The target is cytochrome c from Alcaligenaceae: MKFAFAFAGLSLLVSSAAWANDAQLQRGKELFVSKAVPACAVCHTLKDAGSQGAIGPNLDELKPSADRIMKVLKDGMGAMPSFANSLSQEDMEAVTAYVVKSTGQ

The starting binder is a nanobody, numbered sequentially along its chain: QVQLVETGGGLVQAGGSLRLSCATSGFSFRIIWGGWYRQAPGKERELVASINNDGGTFYADSVKGRFTISRDNAKNTISLEMNSLKPDDTAVYYCNIISRGPVAQNNWGQGTQVTVSS

In silico complex, binder last:
Amino acid sequence: MKFAFAFAGLSLLVSSAAWANDAQLQRGKELFVSKAVPACAVCHTLKDAGSQGAIGPNLDELKPSADRIMKVLKDGMGAMPSFANSLSQEDMEAVTAYVVKSTGQ
Amino acid sequence: QVQLVETGGGLVQAGGSLRLSCATSGFSFRIIWGGWYRQAPGKERELVASINNDGGTFYADSVKGRFTISRDNAKNTISLEMNSLKPDDTAVYYCNIISRGPVAQNNWGQGTQVTVSS
Repeated sequence: MKFAFAFAGLSLLVSSAAWANDAQLQRGKELFVSKAVPACAVCHTLKDAGSQGAIGPNLDELKPSADRIMKVLKDGMGAMPSFANSLSQEDMEAVTAYVVKSTGQ
Repeated sequence: QVQLVETGGGLVQAGGSLRLSCATSGFSFRIIWGGWYRQAPGKERELVASINNDGGTFYADSVKGRFTISRDNAKNTISLEMNSLKPDDTAVYYCNIISRGPVAQNNWGQGTQVTVSS
């Protein structure tokens, strides 16, 4: 009779995936709708936010990648100013996560 | 350097009115968008009202029906008429203007205190 109980020690290395959590998404939505300066909602259409801004692109149609959103938030582009002086890195990430999730990416 | 000057803040009793004004000092620029933000003690800054260059407006739910934003293109000013003021409206109010350039420029004022006593 051979009983081999190999309890391998479970190494709980939880990879921190760059996935949004509920708090980050809530923060991103708050920034999008009202707390960013300017608020994203006044220039952009995004259905989840209930926004109908038309100065900038409709985000439901554009479906921008996370890297693209971060770059534009940091640098600005055309009519969109840079947010580097008004949003922290963490807040730019929160807005980015919210837009990516809300556009089905 | 672009400088914005807010005026019209002060102390007022609940139910009262104030009119905030934001003007540019000694320069002219094309406004893409203008708005008023507020920051209450211990809170984050939040958008209160905005107006774009074609006259479209936005209001936060907490101020709809009480506040009116307007724009005087001849004077290049943006104003916020605040009626039926509540203690919860107590905050520093900031003017924010996005102006045209090769990349749009984000311009801010120093803020004006609004205090609503009960």

All structures and outcomes described here are computed by a structural model, and none has been verified by measurement.

## Candidate 1: positions 98 and 104

Mutating Ile98 to Leu and Ala104 to Pro, both in the binder's CDR3, is predicted to benefit binding. The starting design has no reliable placement on the target, whereas here Leu98 rests against target Pro81 and Pro104 against target Ala79. Both new side chains are nonpolar, as suits this loop of the target, and proline may also stiffen CDR3. Their contributions cannot be separated, and the pair becomes the incumbent, the design to beat.

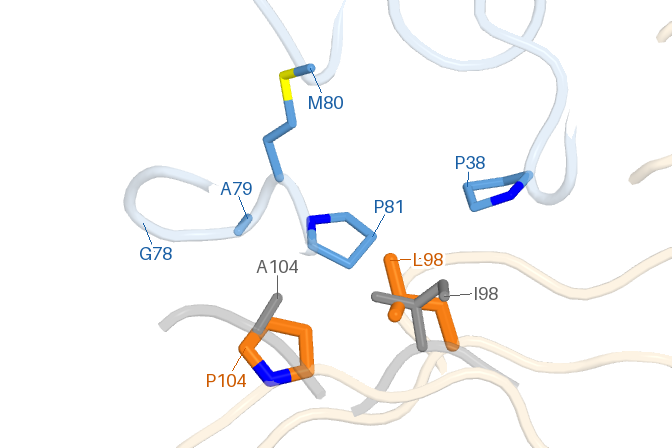
Ile98 to Leu and Ala104 to Pro near target Pro38, Ala79 and Pro81, with old side chains in gray, new ones in orange and target residues in blue. In every panel, a dashed line is a polar contact in that particular model; the text goes by what most predictions agree on, which may be fewer bonds.

## Candidate 2: position 104

If we mutate Pro104 to Tyr, we can expect much looser binding. The proline lies against target Ala79, but with tyrosine the model cannot place the binder with any certainty. The large ring may not fit, or CDR3 may need proline's constraint on its backbone. Pro104 stays.

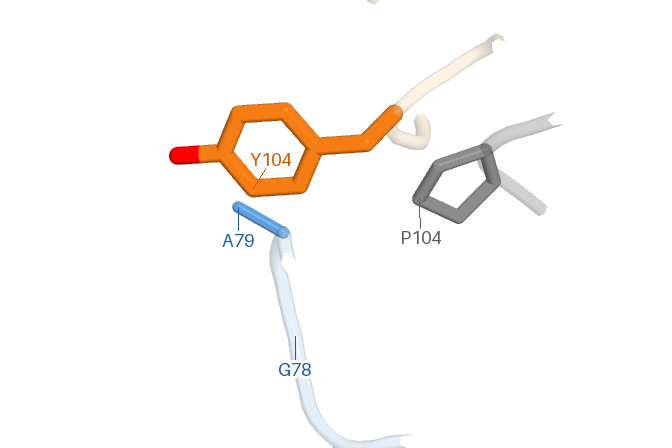
Pro104 to Tyr, with target Gly78 and Ala79.

## Candidate 3: positions 33 and 56

The predicted outcome of mutating Trp33 to Ala in CDR1 and Gly56 to Arg in CDR2 is a large gain in binding. Trp33 packs against target Pro38 and Val42, while the alanine only grazes Val42 and Ile55. Arg56 brushes target Gln52 and Ala54, where glycine has no lasting contact.

Elsewhere, binder Leu47 gains contact with target Val42 and binder Phe58 with target Ser51, although binder Tyr37 loses a hydrogen bond to the backbone of target Ala36. Removing the bulky indole may let the surrounding surface settle closer, but neither mutation is tested alone. Both enter the incumbent.

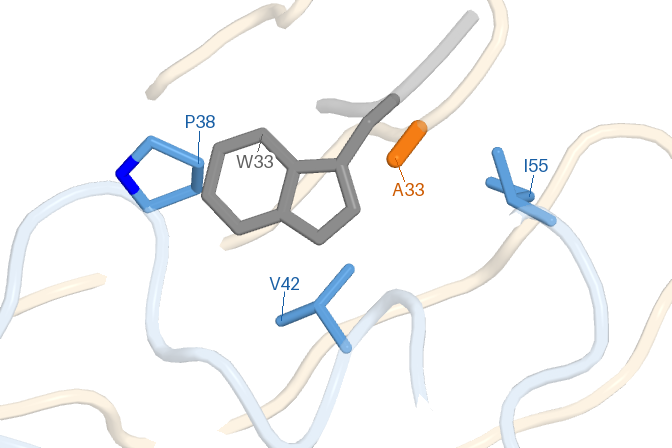
Trp33 to Ala, with target Pro38, Val42 and Ile55.

## Candidate 4: positions 58 and 106

Incorporating Phe58 to Met in CDR2 and Asn106 to Tyr in CDR3 is expected to reduce affinity. Phe58 spans target Val33, Ala41, Gly50 and Ser51, of which methionine keeps only Ala41 and Ser51. Tyr106 does more than the lightly touching asparagine, packing on target Pro38 and Pro81 and hydrogen bonding to the backbone of Ala79. The loss of the flat ring at 58 plausibly outweighs these additions, and neither mutation is kept.

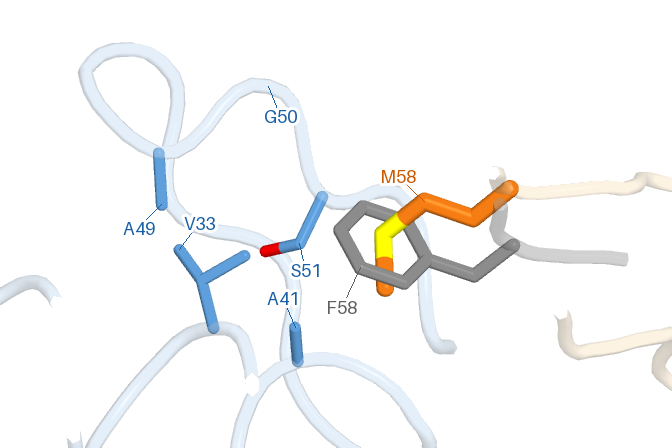
Phe58 to Met, with target Val33, Ala41, Gly50 and Ser51.

## Candidate 5: positions 50, 52 and 98

For binding to the target, mutating Ser50 to Val, Asn52 to Val and Leu98 to Met is predicted to be very harmful. In the incumbent's CDR2, Ser50 sits against target Val42, and Asn52 hydrogen bonds to that residue's backbone while packing on Ile55. Leu98 meets target Pro81. The candidate has no dependable binding geometry. A valine side chain cannot hydrogen bond, which offers one explanation, but any of the three mutations could be responsible. The incumbent stands.

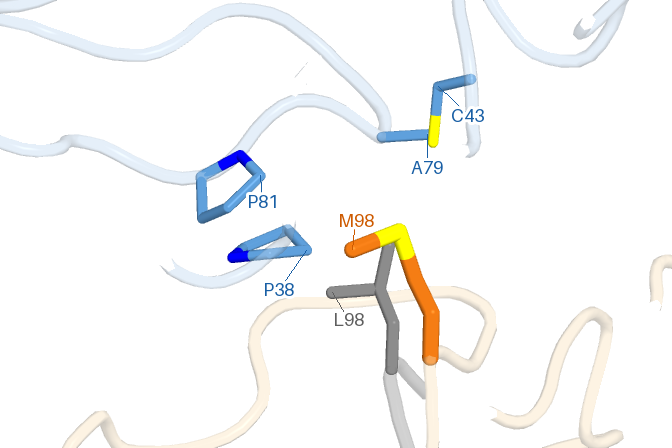
Leu98 to Met, laid onto the incumbent's pose, with target Pro38, Cys43, Ala79 and Pro81.

## Candidate 6: positions 50 and 98

If we introduce Ser50 to Asp and Leu98 to Val, the model anticipates far looser binding. Again no trustworthy pose emerges, this time with Asn52 intact. Aspartate would bring a charge against the hydrophobic target Val42, and the shorter valine may fall short of target Pro81. Either could be costly, and both are discarded.

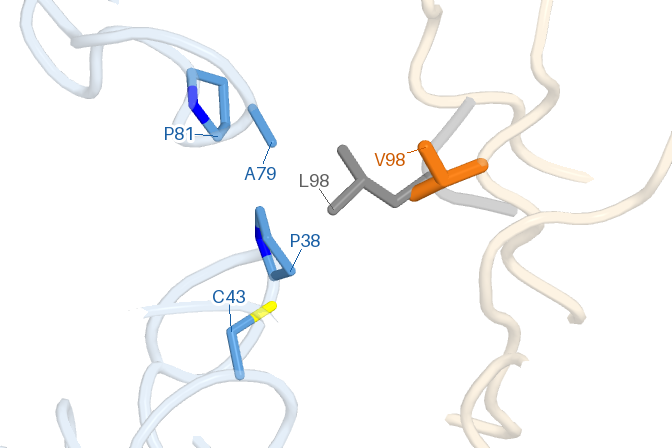
Leu98 to Val, laid onto the incumbent's pose, with target Pro38, Cys43, Ala79 and Pro81.

## Candidate 7: position 58

The computed outcome of Phe58 to Asn is a loss of binding. The ring's coverage of target Val33, Ala41, Gly50 and Ser51 shrinks to a glancing contact with Ala41. Because this mutation stands alone, it shows directly that the position matters, probably because a small polar amide cannot replace a broad nonpolar face. Phe58 is retained.

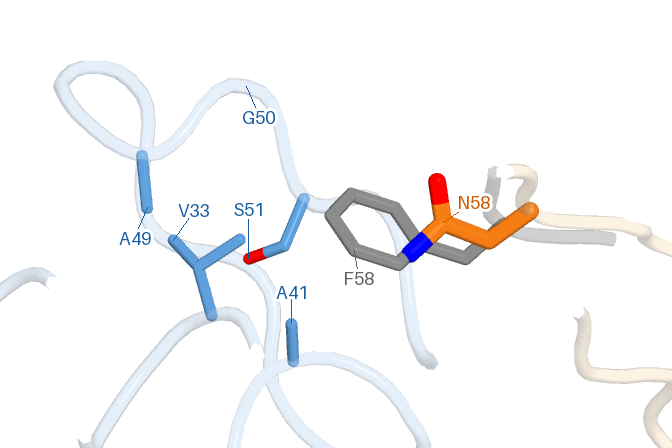
Phe58 to Asn, with target Val33, Ala41, Gly50 and Ser51.

## Candidate 8: position 106

Incorporating Asn106 to Gln is predicted to boost affinity. Asparagine only skims target Val37 and Pro38, whereas glutamine packs on both and hydrogen bonds to the backbone of Val37. The extra methylene apparently carries the same amide group within reach of its partner. Binder Arg56 also settles against target Ala54. This candidate becomes the incumbent.

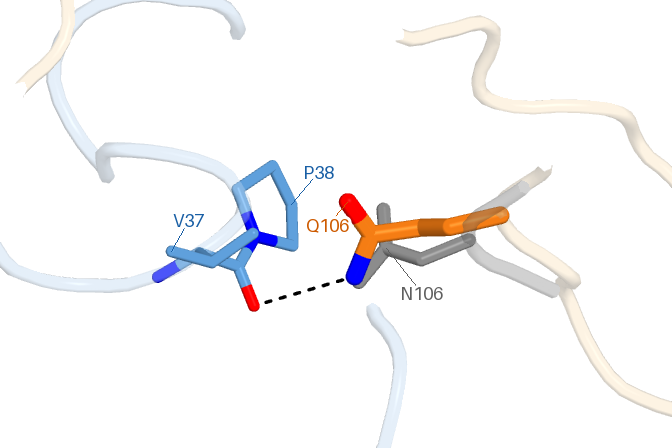
Asn106 to Gln, with target Val37 and Pro38.

## Candidate 9: position 103

For binding to the target, Val103 to Arg in CDR3 is predicted to be inconsequential. Neither side chain makes a sustained contact with the target, which probably explains why such a change in size and charge is tolerated right beside Pro104. The incumbent keeps valine.

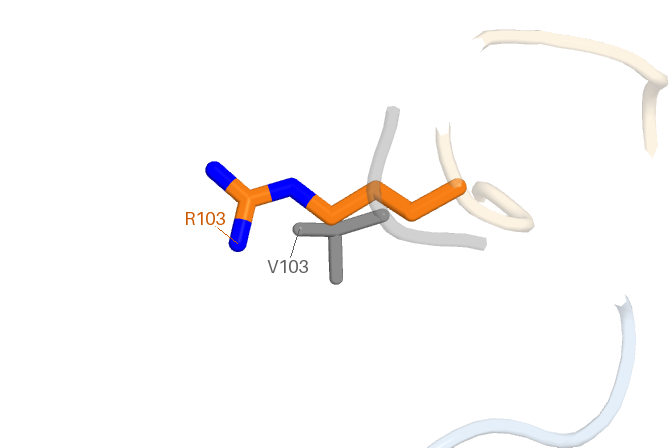
Val103 to Arg, with no target residue close enough to be drawn.

## Candidate 10: position 104

If we mutate Pro104 to Arg, what we see in the model is much looser binding. The incumbent's proline nestles against target Gly78, Ala79 and Pro81, and with arginine the binder has no convincing placement. An aromatic and a charged replacement now give the same result, suggesting a need for proline's compact shape or its rigidity. The mutation is dropped.

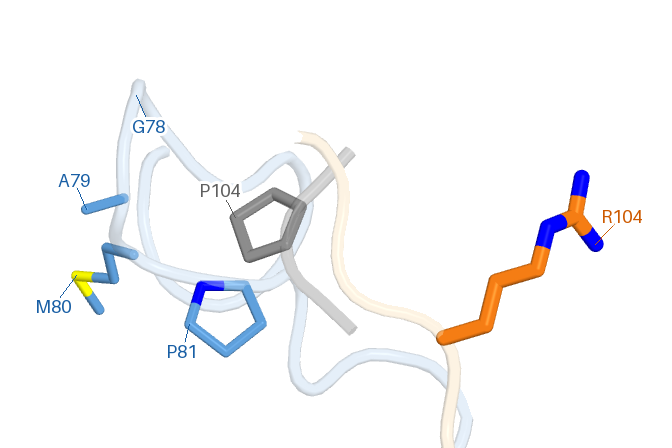
Pro104 to Arg, laid onto the incumbent's pose, with target Gly78, Ala79, Met80 and Pro81.

## Candidate 11: positions 28, 29 and 34

The modelled outcome of Ser28 to Thr, Phe29 to Ser and Gly34 to Met, all in CDR1, is a gain in binding. None of these positions touches the target consistently before or after, so the contacts do not explain the result. An indirect effect on the loop's shape is possible. All three mutations pass into the incumbent.

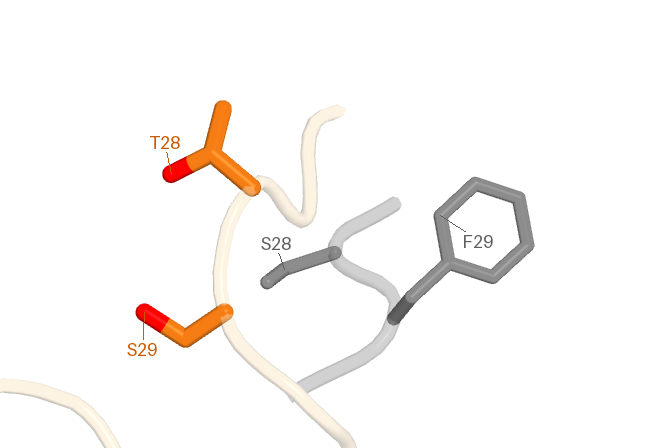
Ser28 to Thr and Phe29 to Ser, with no target residue close enough to be drawn.

## Candidate 12: positions 32, 33 and 56

Incorporating Ile32 to Phe, Ala33 to Ile and Arg56 to Lys is expected to reduce affinity sharply. Phe32 keeps the isoleucine's contact with target Ile55, Ile33 presses on target Val42 and Ile55 where alanine only grazes them, and Lys56 lies against target Gln52 in place of Ala54.

Meanwhile binder Asn52 loses both its hydrogen bond to the Val42 backbone and its contact with Ile55, and binder Phe58 leaves target Gly50. Added bulk in CDR1 may be pushing CDR2 away, though the lysine could share the blame. The incumbent is unchanged.

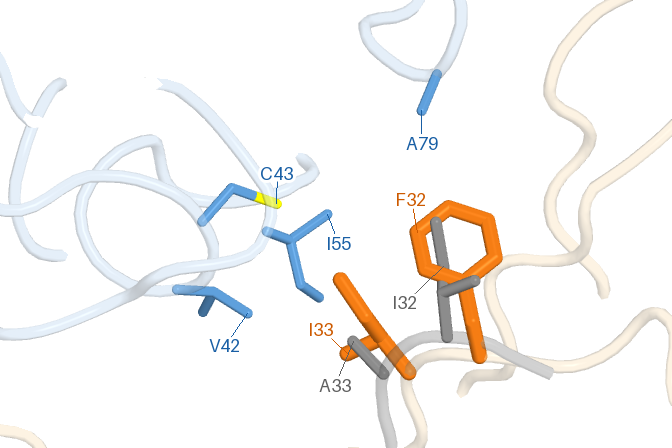
Ala33 to Ile and Ile32 to Phe, with target Val42, Cys43, Ile55 and Ala79.

## Candidate 13: positions 33 and 54

For binding to the target, Ala33 to Asp with Asp54 to Met in CDR2 is predicted to be very harmful. The binder adopts a different pose, in which Asp33 packs on target Ala39 and hydrogen bonds to its backbone, away from Val42 and Ile55. Met54 gives up the aspartate's faint contact with target Ala54. A charge at 33 may be unwelcome beside two hydrophobic side chains, but its effect is not isolated. Neither mutation is carried forward.

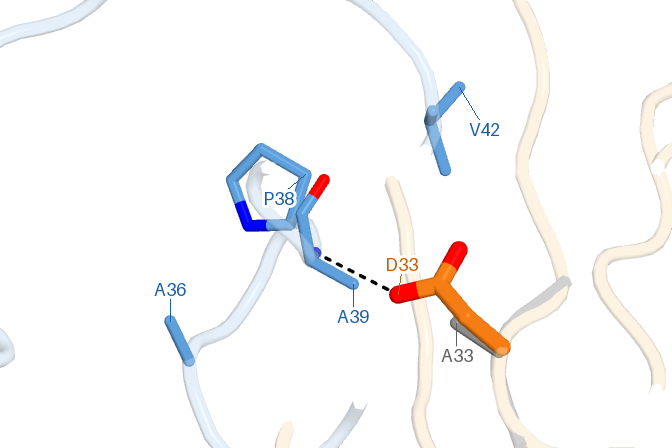
Ala33 to Asp, with the old binder laid onto the new pose, near target Ala36, Pro38, Ala39 and Val42.

## Candidate 14: positions 54, 58 and 98

If we introduce Asp54 to Glu, Phe58 to Met and Leu98 to Val, the prediction is far looser binding. Glu54 loses the light touch on target Ala54, and Met58 keeps only Ala41 from the ring's patch. Val98 packs on target Pro38, whereas leucine in this incumbent just brushes Pro38 and Cys43. The hydrogen bond from binder Asn52 to target Val42 disappears, as does the contact of binder Arg56 with target Ala54. The damage appears to center on CDR2, and all three mutations are set aside.

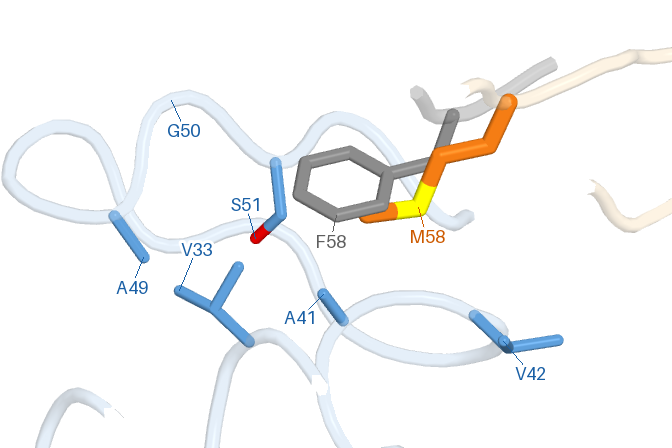
Phe58 to Met, with target Val33, Ala41, Gly50 and Ser51.

## Candidate 15: positions 54, 58 and 106

The predicted outcome of Asp54 to Leu, Phe58 to Tyr and Gln106 to Phe is a loss of binding. Leu54 makes firmer contact than aspartate, packing on target Ala54 and Ile55, but binder Arg56 loses Ala54. Tyr58 retains most of the phenylalanine's patch, trading Gly50 for a hydrogen bond to the backbone of target Ala49. Phe106 adds target Pro81 to Val37 and Pro38, yet forfeits the hydrogen bond to Val37. The new contacts seem not to repay those lost, and the incumbent holds.

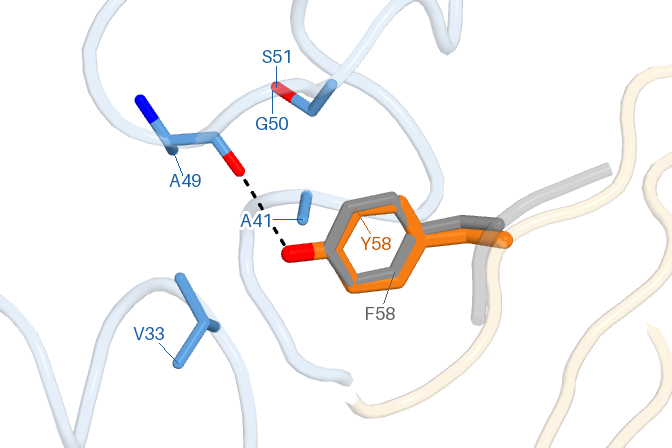
Phe58 to Tyr, with target Val33, Ala41, Ala49, Gly50 and Ser51.

## Candidate 16: position 100

Incorporating Arg100 to Gln in CDR3 is not expected to alter affinity appreciably. Glutamine packs on target Ala79, which arginine only skims, while binder Phe58 slips off target Gly50. These small changes may cancel, and the positive charge appears dispensable. Arg100 remains.

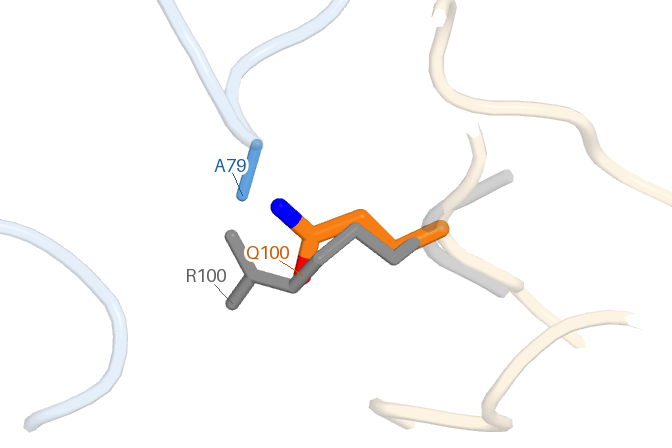
Arg100 to Gln, with target Ala79.

## What the target asks of a binder

The best design overall is candidate 11, which has a confidently modelled interface and is predicted to bind far better than the start. It carries Ser28 to Thr, Phe29 to Ser, Trp33 to Ala, Gly34 to Met, Gly56 to Arg, Ile98 to Leu, Ala104 to Pro and Asn106 to Gln.

Its sequence is: QVQLVETGGGLVQAGGSLRLSCATSGFTSRIIAMGWYRQAPGKERELVASINNDGRTFYADSVKGRFTISRDNAKNTISLEMNSLKPDDTAVYYCNILSRGPVPQQNWGQGTQVTVSS

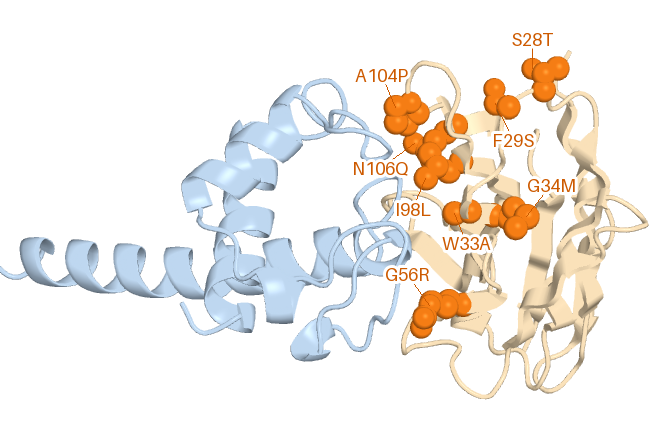
The whole final complex, with the target in pale blue, the binder in pale orange and side chains that differ from the start as orange spheres.

The predictions favor close packing on small nonpolar target residues, secured by hydrogen bonds to the target's backbone. Single mutations give the firmest guidance: a phenylalanine ring at binder position 58 over target Val33, Ala41, Gly50 and Ser51, proline at 104 against Ala79 and Pro81, and a glutamine at 106 long enough to reach the Val37 backbone. Combined mutations suggest keeping small, uncharged residues at 33 and 50, the Asn52 hydrogen bond to target Val42, and leucine at 98. Binder Ile32 and Arg56 add packing on target Ile55 and Ala54, respectively.

The nanobody's framework also carries much of the modelled interface, although no candidate mutates these contacts. Its Tyr37 and Trp108 pack on target Val37, and Tyr37 hydrogen bonds to the backbone of target Ala39. Binder Leu47 covers target Ser34, Ala39 and Val42 and pairs its backbone with that of Ser34. Binder Glu44 and Glu46 form salt bridges with target Arg27 and Lys35, respectively.

The predictions disfavor replacing Pro104 with a large side chain or removing the ring at 58, and more tentatively, adding bulk or charge beside target Val42 and Ile55. Positions 100 and 103 tolerate the substitutions tried. A new contact is a poor guide by itself, since several candidates gain one while losing established contacts and are predicted to bind less well.